User: What is the target, and where does the binder sit on it?

Advisor: It is a chalcone isomerase domain-containing protein from Comamonadaceae, possibly just one domain of it. The site spans a helical face and the strands and loops beside it. All structures and outcomes here are computed, and none is confirmed by experiment.

User: The target sequence is: MPLARPLPSVLLQAQPGPWQLQGQGALRWSVLRLYEARLYVNVRTGLGGGLADFSVFEQASPFVLEMTYLRNLAAHDIVLAAHQEIERLRPGIDRRLLDEWCVELEACLPDLLRRDRLSTLFLPKEGVSFYCNDDLVGCIDSADFCEAFAAIWLDPATRQPALRQALLGQG

The starting design, a 66-residue minibinder, is: RRFRFLSAEELREEYRSRLRRLLFESLERNGSFRLDDETISVFFFYFYFFPDDDPAKFLEKFIKSQ

Modelled complex:
């Protein structure tokens, strides 16, 4: 089995390890896979139950969700999907706030091409940073956004429960 | 490009229009409908937004309109 590529050097400089792979899976549509994803957790501090039950998210250690794209995905479509999922997962969210987050997200994300790696660094107390391949491509400095965005994959009500179980090492 | 909220119906028509264009271009280029990565990703997002829609009915309507 070939070794997985390491996390980007720039990410590791911003948030040193040690990093532990907790789980990995793929986003599937029918028999097709759109991306593979890996969840790395910083093990320097203790792991709470925040990622598994999500109720104590602000206490979770830093984590990285690394996606390796198997198909081209336009950034605009990703942002539209994030808008819909955050709204679904947080009914009653201030629409102005959600729209503002999505404007920021669209400014951060490039179009993702097949074989691109998007590493998303989640700092539960601070925000989110995005690395495309080896480059920092944007940040959203909002702890609230960090939780809302992570919920897309990790909330028990995610639309992708098989992927969530795999990322958490439960599937 | 400015992010703007679209109604569900506007979003549905935007994705249907994109799919019709992509399928038509594939027919022109290849003489048949071939699903490249862009077309597959657009199909994914369409049915992600509208999971109750039927892919077979969409394709049937497209074929009839040709």
């Amino acid at each position: 089995m070939p070794l997985a590529r390491p996390l980007p050097s720039v990410l590791l400089q911003a948030q040193p390890g040690p990093w532990q792979l907790q789980g990995q899976g793929a986003l599937r549509w029918s028999v097709l896979r759109l991306y593979e994803a890996r969840l790395y957790v910083n093990v320097r501090t203790g792991l709470g139950g925040g990622l598994a039950d999500f109720s104590v998210f602000e206490q979770a250690s830093p984590f990285v969700l690394e996606m390796t794209y198997l198909r081209n995905l336009a950034a605009h479509d990703i942002v539209l999907a994030a808008h819909q999922e955050i709204e679904r997962l947080r009914p009653g969210i201030d629409r102005r706030l959600l729209d503002e987050w999505c404007v920021e997200l669209e400014a951060c994300l490039p179009d993702l091409l097949r074989r691109d790696r998007l590493s998303t660094l989640f700092l539960p107390k601070e925000g989110v940073s995005f690395y495309c391949n080896d480059d920092l491509v944007g940040c959203i400095d909002s702890a609230d956004f960090c939780e809302a965005f992570a919920a897309i994959w990790l909330d028990p009500a995610t639309r992708q429960p098989a992927l969530r179980q795999a990322l958490l090492g439960q599937g | 490009r400015r992010f703007r909220f679209l109604s569900a119906e506007e979003l549905r028509e935007e994705y249907r229009s994109r799919l019709r264009r992509l399928l038509f271009e594939s027919l022109e280029r290849n003489g048949s409908f071939r699903l490249d990565d862009e077309t597959i990703s657009v199909f994914f997002f369409y049915f992600y937004f509208f999971p109750d829609d039927d892919p077979a009915k969409f394709l049937e309507k497209f074929i009839k309109s040709q």

How do they meet?

Advisor: In the model, the binder's opening loop lays Phe3 and Phe5 near the target's His83. Its first helix brings Tyr15 and Arg18 to the target's Asp77. Its second helix runs from the target's Arg71 past Trp29 and Ala81 to Arg159, presenting several aromatic side chains. Each mutant is compared with the parent, meaning the best design so far.

User: With I40D/S41H in the binder, would the complex be more or less stable?

Advisor: Less stable, by prediction. In the parent's second helix, Ile40 rests against the target's Arg71, and Ser41 hydrogen-bonds to the backbone of the target's Asn72. The mutant has no reliable pose, so its contacts are unknown. Losing a hydrophobic side chain or crowding in a histidine could each be responsible.

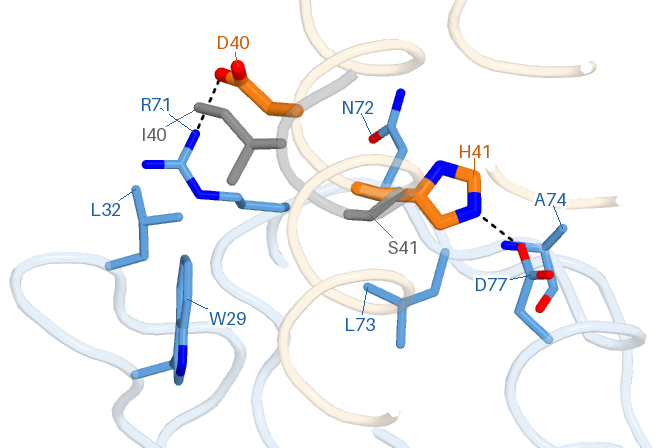
I40D/S41H near the target's Arg71, Asn72 and Leu73, with old side chains gray, new ones orange and target residues blue. Throughout, dashed lines are the polar contacts of just the one model drawn; the text goes by what most predictions agree on, which may be fewer bonds.

User: Rate R18I/I40Y as a modification.

Advisor: Very harmful to binding, the prediction says. Isoleucine cannot keep binder Arg18's salt bridge to the target's Asp77, and tyrosine puts a large ring where Ile40 meets the target's Arg71. The model cannot place this mutant confidently, and the two effects cannot be separated here.

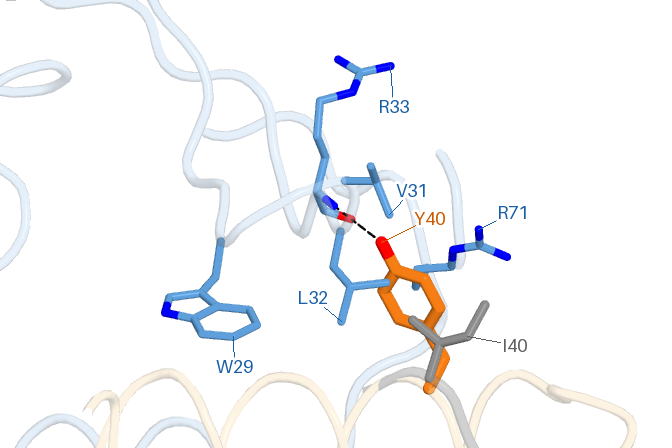
I40Y with the target's Trp29, Leu32 and Arg71.

User: How does binding shift, if at all, with R1Q/Y15K?

Advisor: Predicted binding shifts far downward. In the parent, Arg1 touches the target's His76, while Tyr15 hydrogen-bonds to the target's Asp77 and lies against it and Leu80. No dependable pose emerges for the mutant. Lysine might suit an aspartate, but it lacks the ring that covers Leu80, which is one possible explanation.

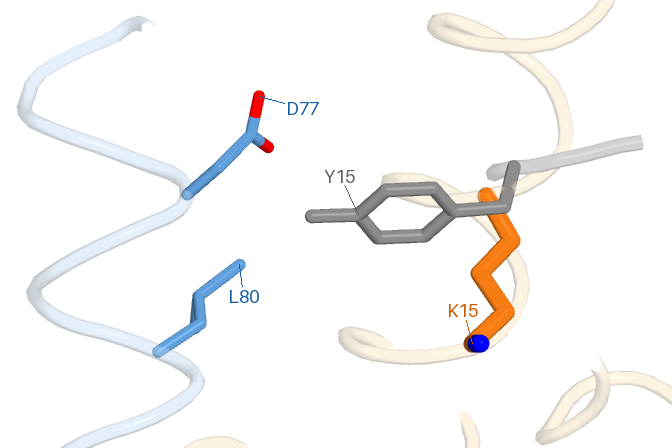
Y15K by the target's Asp77 and Leu80, with the mutant laid onto the parent's pose.

User: Sort E14Y/Y15L: stronger binder, weaker binder or no change?

Advisor: Weaker binder, as modelled. On the first helix, Glu14 has no lasting contact, and its replacement tyrosine reaches the target's Leu80. Leu15, however, loses Tyr15's hold on the target's Asp77 and Leu80. Other contacts rearrange, with gains at the target's Gln84 and a loss at Trp29. A neighbouring tyrosine apparently cannot stand in for Tyr15.

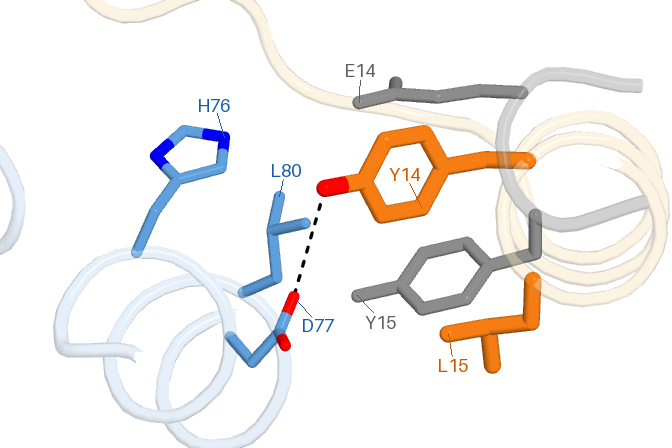
E14Y/Y15L beside the target's His76, Asp77 and Leu80.

User: Does R1N leave binding better or worse than the parent's?

Advisor: Neither; predicted binding is about equal. The binder's first residue gives up its contact with the target's His76, and asparagine finds no regular partner. That contact seems dispensable, which makes Y15K the likelier culprit in R1Q/Y15K.

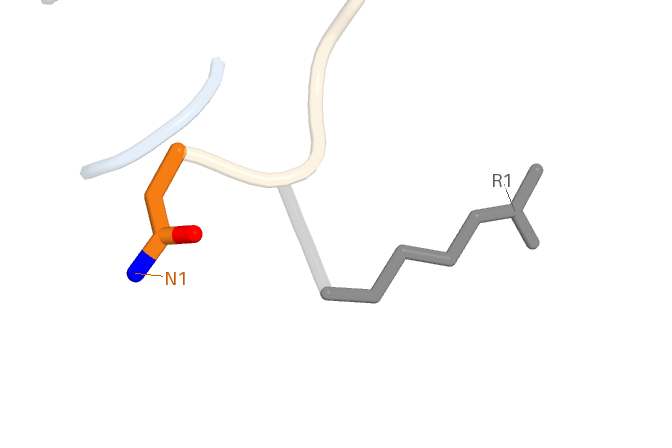
R1N, with the parent laid onto the new pose and no target residue close enough to draw.

User: Is F3Y an upgrade?

Advisor: No, more of a predicted sidegrade. In the opening loop, Phe3 nestles against the target's Val79, Leu80, His83 and Cys102. Tyrosine keeps Val79 and Cys102, trading the other two for Val103. This largely hydrophobic patch seems to accept either ring. The starting design remains the parent.

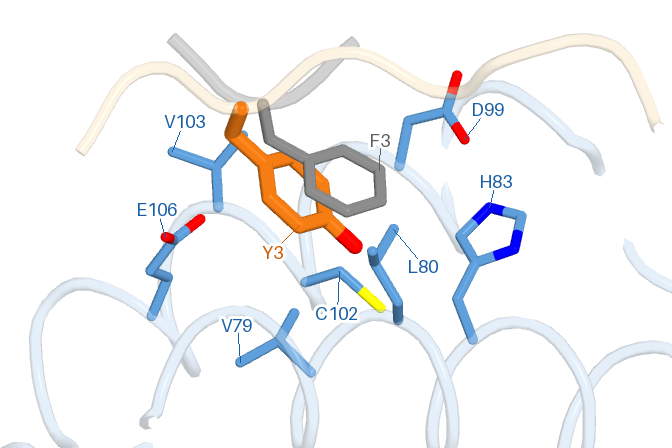
F3Y among the target's Val79, Leu80, His83, Cys102 and Val103.

User: Would F5Y/F44N make the complex more or less stable?

Advisor: The model expects it to be less stable. Binder Phe5 lies on the target's His83 and Arg95, while binder Phe44 covers Leu27, Trp29 and Leu34 on the target's strands. The mutant's pose is uncertain. A small polar asparagine seems ill suited to that greasy surface, though the added hydroxyl at position 5 may contribute.

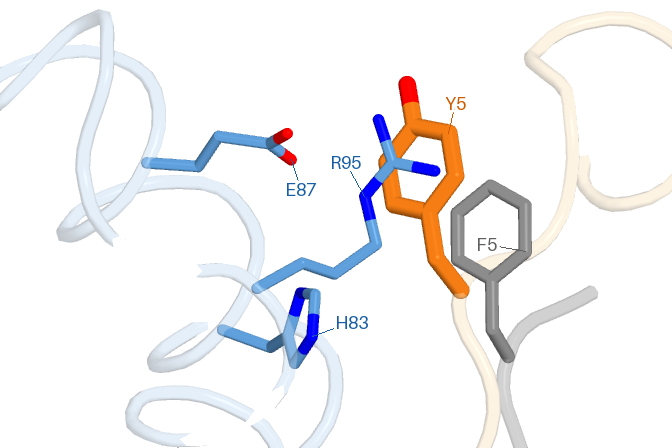
F5Y next to the target's His83, Glu87 and Arg95.

User: How would you rate R1Q/F45S?

Advisor: Most likely very harmful to predicted binding. The parent's Phe45 reaches from the second helix to the target's Leu73, Asp77, Ile78 and Ala81, a space serine is too small to fill. No trustworthy pose is found. Since Arg1's contact with the target's His76 looks expendable, I suspect F45S.

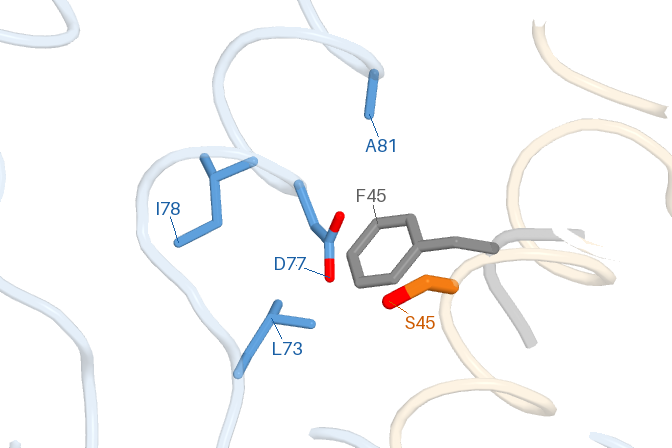
F45S facing the target's Leu73, Asp77, Ile78 and Ala81.

User: Which way does binding move with S41N/F43I?

Advisor: It hardly shifts in the prediction. Asn41 keeps serine's hydrogen bond to the target's Asn72 backbone and adds one to Arg71. Ile43 leans on the target's Trp29, as phenylalanine does. Elsewhere, changes include binder Tyr48 losing its hydrogen bond to the target's Glu85, so gains and losses may cancel.

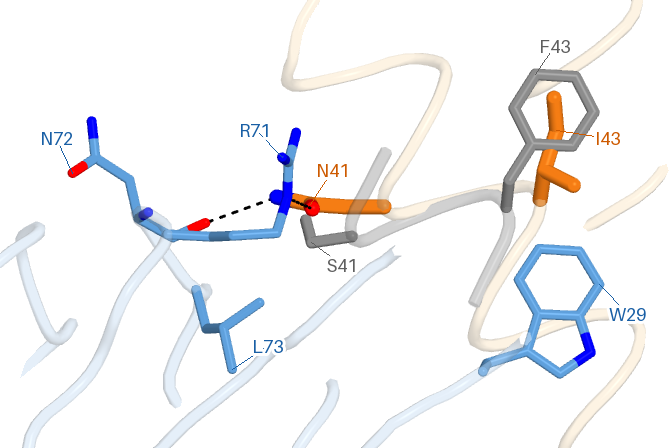
S41N/F43I with the target's Trp29, Arg71 and Asn72.

User: Which bin does P51K go in: stronger, weaker or no change?

Advisor: No change is predicted. Position 51 is in a loop after the binder's second helix, where neither proline nor lysine holds a contact with the target. Binder Phe44 gains the target's Arg28 and Leu32, while binder Tyr48 loosens from Glu85 and Arg159, with no evident net effect.

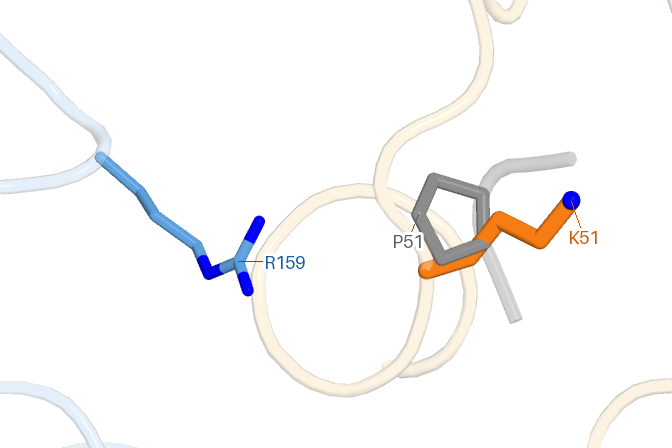
P51K and the target's Arg159.

User: Tell me whether F49Y binds better or worse than the parent.

Advisor: Worse, according to the model. Phe49, on the second helix, sits against the target's Leu80, Ala81 and Gln84. Tyrosine adds only a hydroxyl, yet the pose becomes unreliable. I infer a snug site with no room or partner for that group.

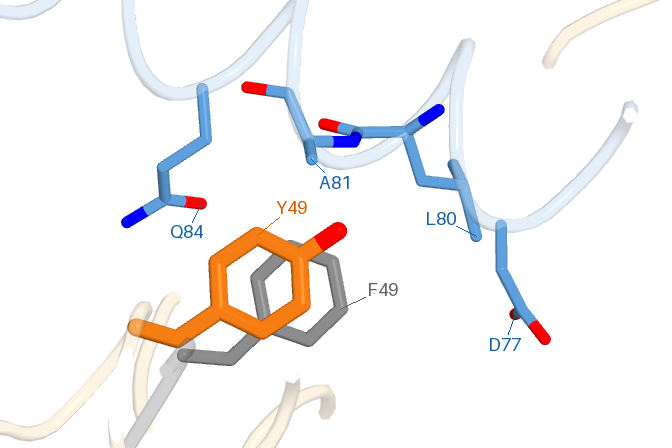
F49Y by the target's Leu80, Ala81 and Gln84.

User: Does S41V count as an upgrade?

Advisor: Yes, a predicted upgrade, and it becomes the parent. Serine's hydrogen bond to the target's Asn72 backbone gives way to valine packing against Arg71 and Leu73. Binder Phe3 also gains a backbone hydrogen bond with the target's Glu106, and binder Leu11 reaches Leu80. Compact nonpolar packing seems worth more here than the hydrogen bond, since water competes for polar partners.

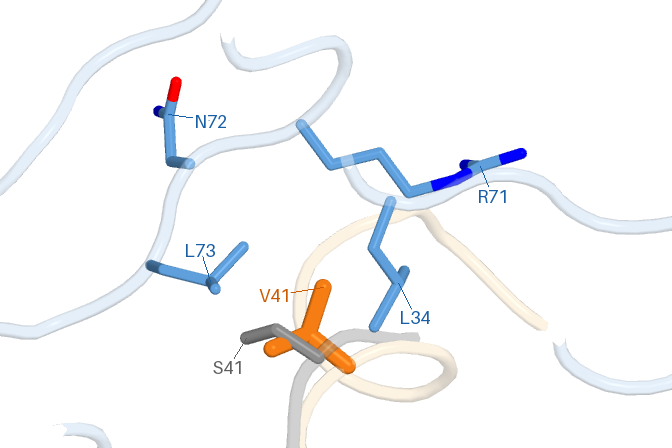
S41V beside the target's Arg71, Asn72 and Leu73.

User: Add A8P/F43L to that parent. Is the complex more or less stable?

Advisor: More stable in the prediction, so both mutations carry forward. Position 8, in the first helix, stays clear of the target as either alanine or proline. Leu43 keeps phenylalanine's contact with the target's Trp29. The contacts do not explain the gain, and neither mutation can be credited alone.

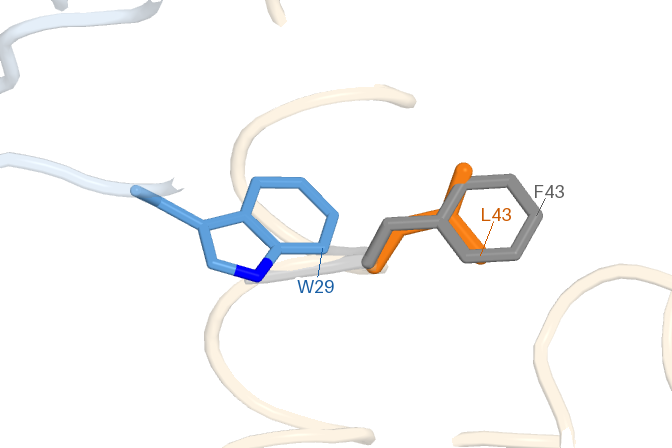
F43L against the target's Trp29.

User: Rate D53T.

Advisor: Most likely beneficial to modelled binding, and it joins the parent. Neither aspartate nor threonine at this binder loop position makes steady contact with the target. Binder Ile40, however, now packs against the target's Trp29 and Leu32. The effect may be indirect, perhaps through how the second helix sits.

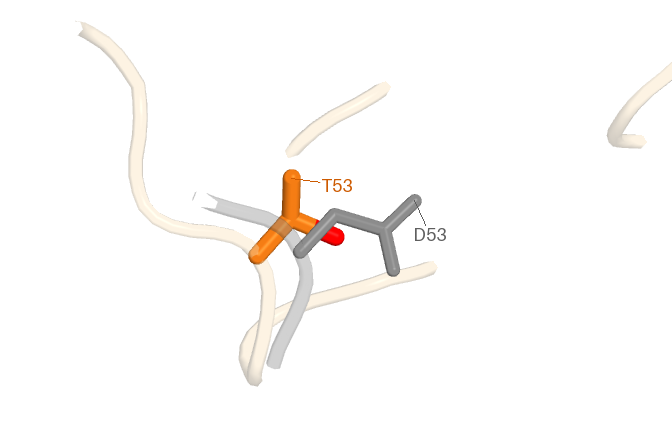
D53T, with no target residue near enough to draw.

User: Does binding shift with Y48P?

Advisor: It shifts downward, as computed. Binder Tyr48 packs against the target's Ala81, Glu85 and Arg159, hydrogen-bonding to Glu85 and, through a backbone bond, to Arg159. Proline retains only packing with Arg159. The pose moves, and binder Phe3 leaves the target's Val79, His83 and Cys102 as Phe5 slides onto Val79 and Leu80. Proline removes both ring and hydroxyl and may also distort the helix.

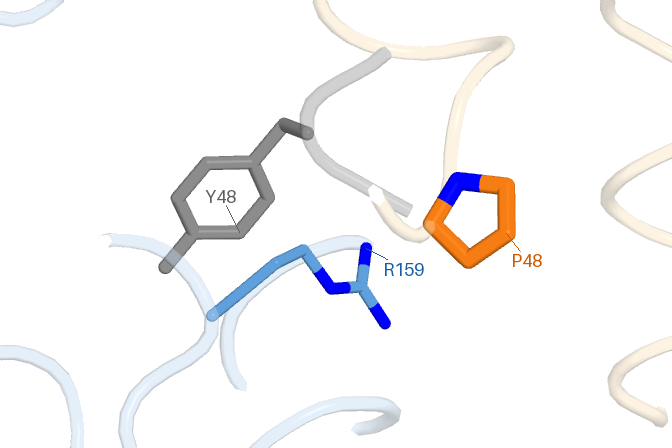
Y48P near the target's Arg159, with the parent laid onto the new pose.

User: Sort R18Q as stronger, weaker or unchanged.

Advisor: A much weaker binder, by prediction. Arg18's salt bridge with the target's Asp77 disappears, and the shorter, neutral glutamine makes no lasting contact. Along the same binder helix, Glu14 loses a hydrogen bond to the target's His76, and Tyr15 comes off Leu80. The charge pair appears to anchor this helix, which also fits the result for R18I/I40Y.

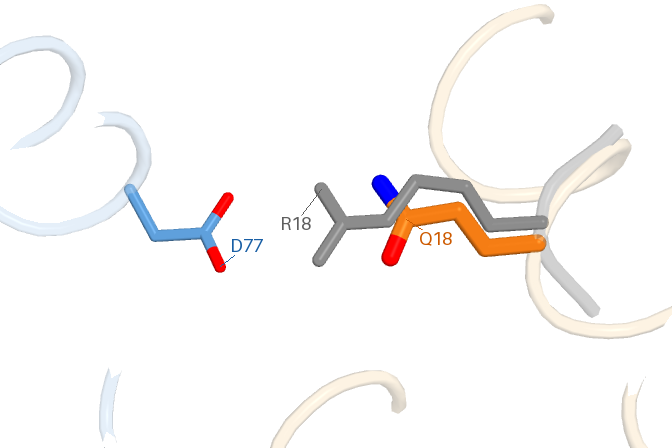
R18Q opposite the target's Asp77.

User: Is the binder better or worse off with F44L?

Advisor: Predicted binding is worse. Phe44 covers the target's Trp29 and Leu34, whereas leucine touches Trp29 and Leu32. Binder Ile40 loses Trp29, though Tyr48 gains it. Hydrophobicity alone seems insufficient: the broad ring probably fits these strands better, consistent with F5Y/F44N.

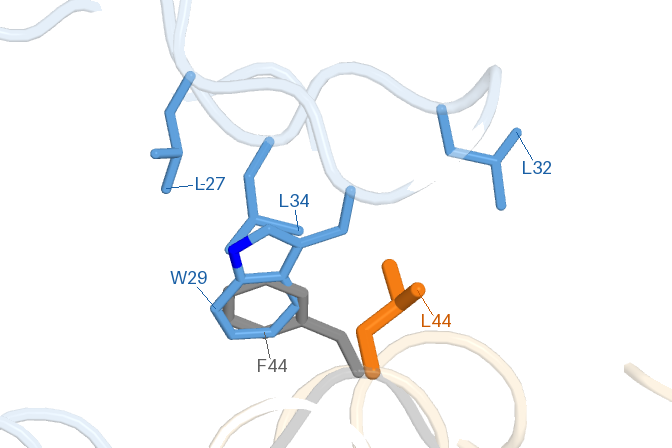
F44L among the target's Leu27, Trp29, Leu32 and Leu34.

User: Would R1M/F45M be an upgrade?

Advisor: No, a large predicted downgrade. The parent's Arg1 only grazes the target's Glu106, and Met1 has no steady partner. Met45 keeps Phe45's contacts with the target's Leu73 and Asp77 but misses Ala81. Binder Phe3 also stops packing on Glu106, and Glu14 loses its bond to His76. Given the neutral R1N, losing the ring is the likelier cause, though F45M is never tested alone.

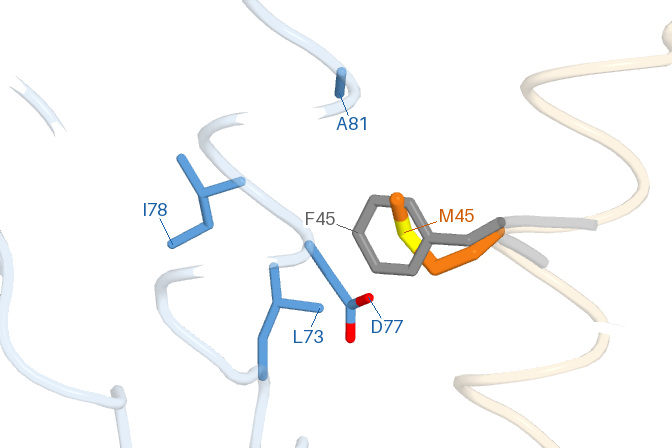
F45M with the target's Leu73, Asp77, Ile78 and Ala81.

User: Which design is best overall?

Advisor: The one carrying A8P/S41V/F43L/D53T. It has a confidently modelled interface and is predicted to bind far better than the starting design.

Its sequence is: RRFRFLSPEELREEYRSRLRRLLFESLERNGSFRLDDETIVVLFFYFYFFPDTDPAKFLEKFIKSQ

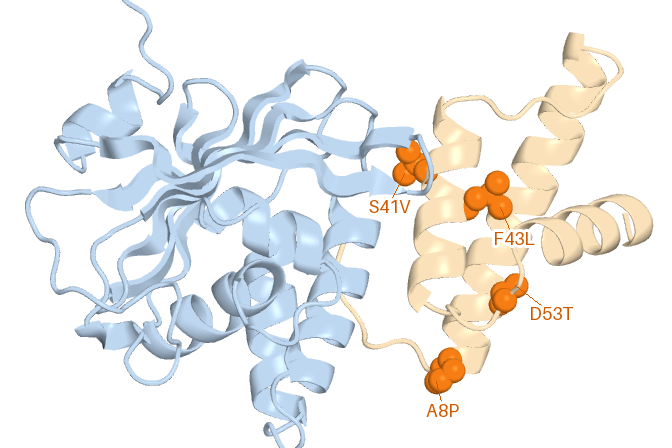
The final complex, with the target pale blue, the binder pale orange and side chains that differ from the start as orange spheres.

User: So what does this target want from a binder?

Advisor: The predictions favor arginine at binder position 18, paired with the target's Asp77, and tyrosine at 15, bridging Asp77 and Leu80. On the second helix, they favor Phe44 over the target's Trp29 and Leu34, Phe45 between Leu73 and Ala81, Tyr48 at Glu85 and Arg159, and Phe49 against Leu80 and Ala81. The evidence for binder positions 15 and 45 comes only from paired mutations.

A compact hydrophobic valine suits binder position 41. Position 43 appears content with leucine or isoleucine, position 3 takes phenylalanine or tyrosine, and positions 1 and 51 tolerate the changes tested singly. Pro8 and Thr53 belong to the best design without a direct contact to explain them.

The predictions argue against neutralizing binder Arg18, replacing the rings at 15, 44 and 45 with nonaromatic side chains, putting proline at 48, or adding a hydroxyl to Phe49.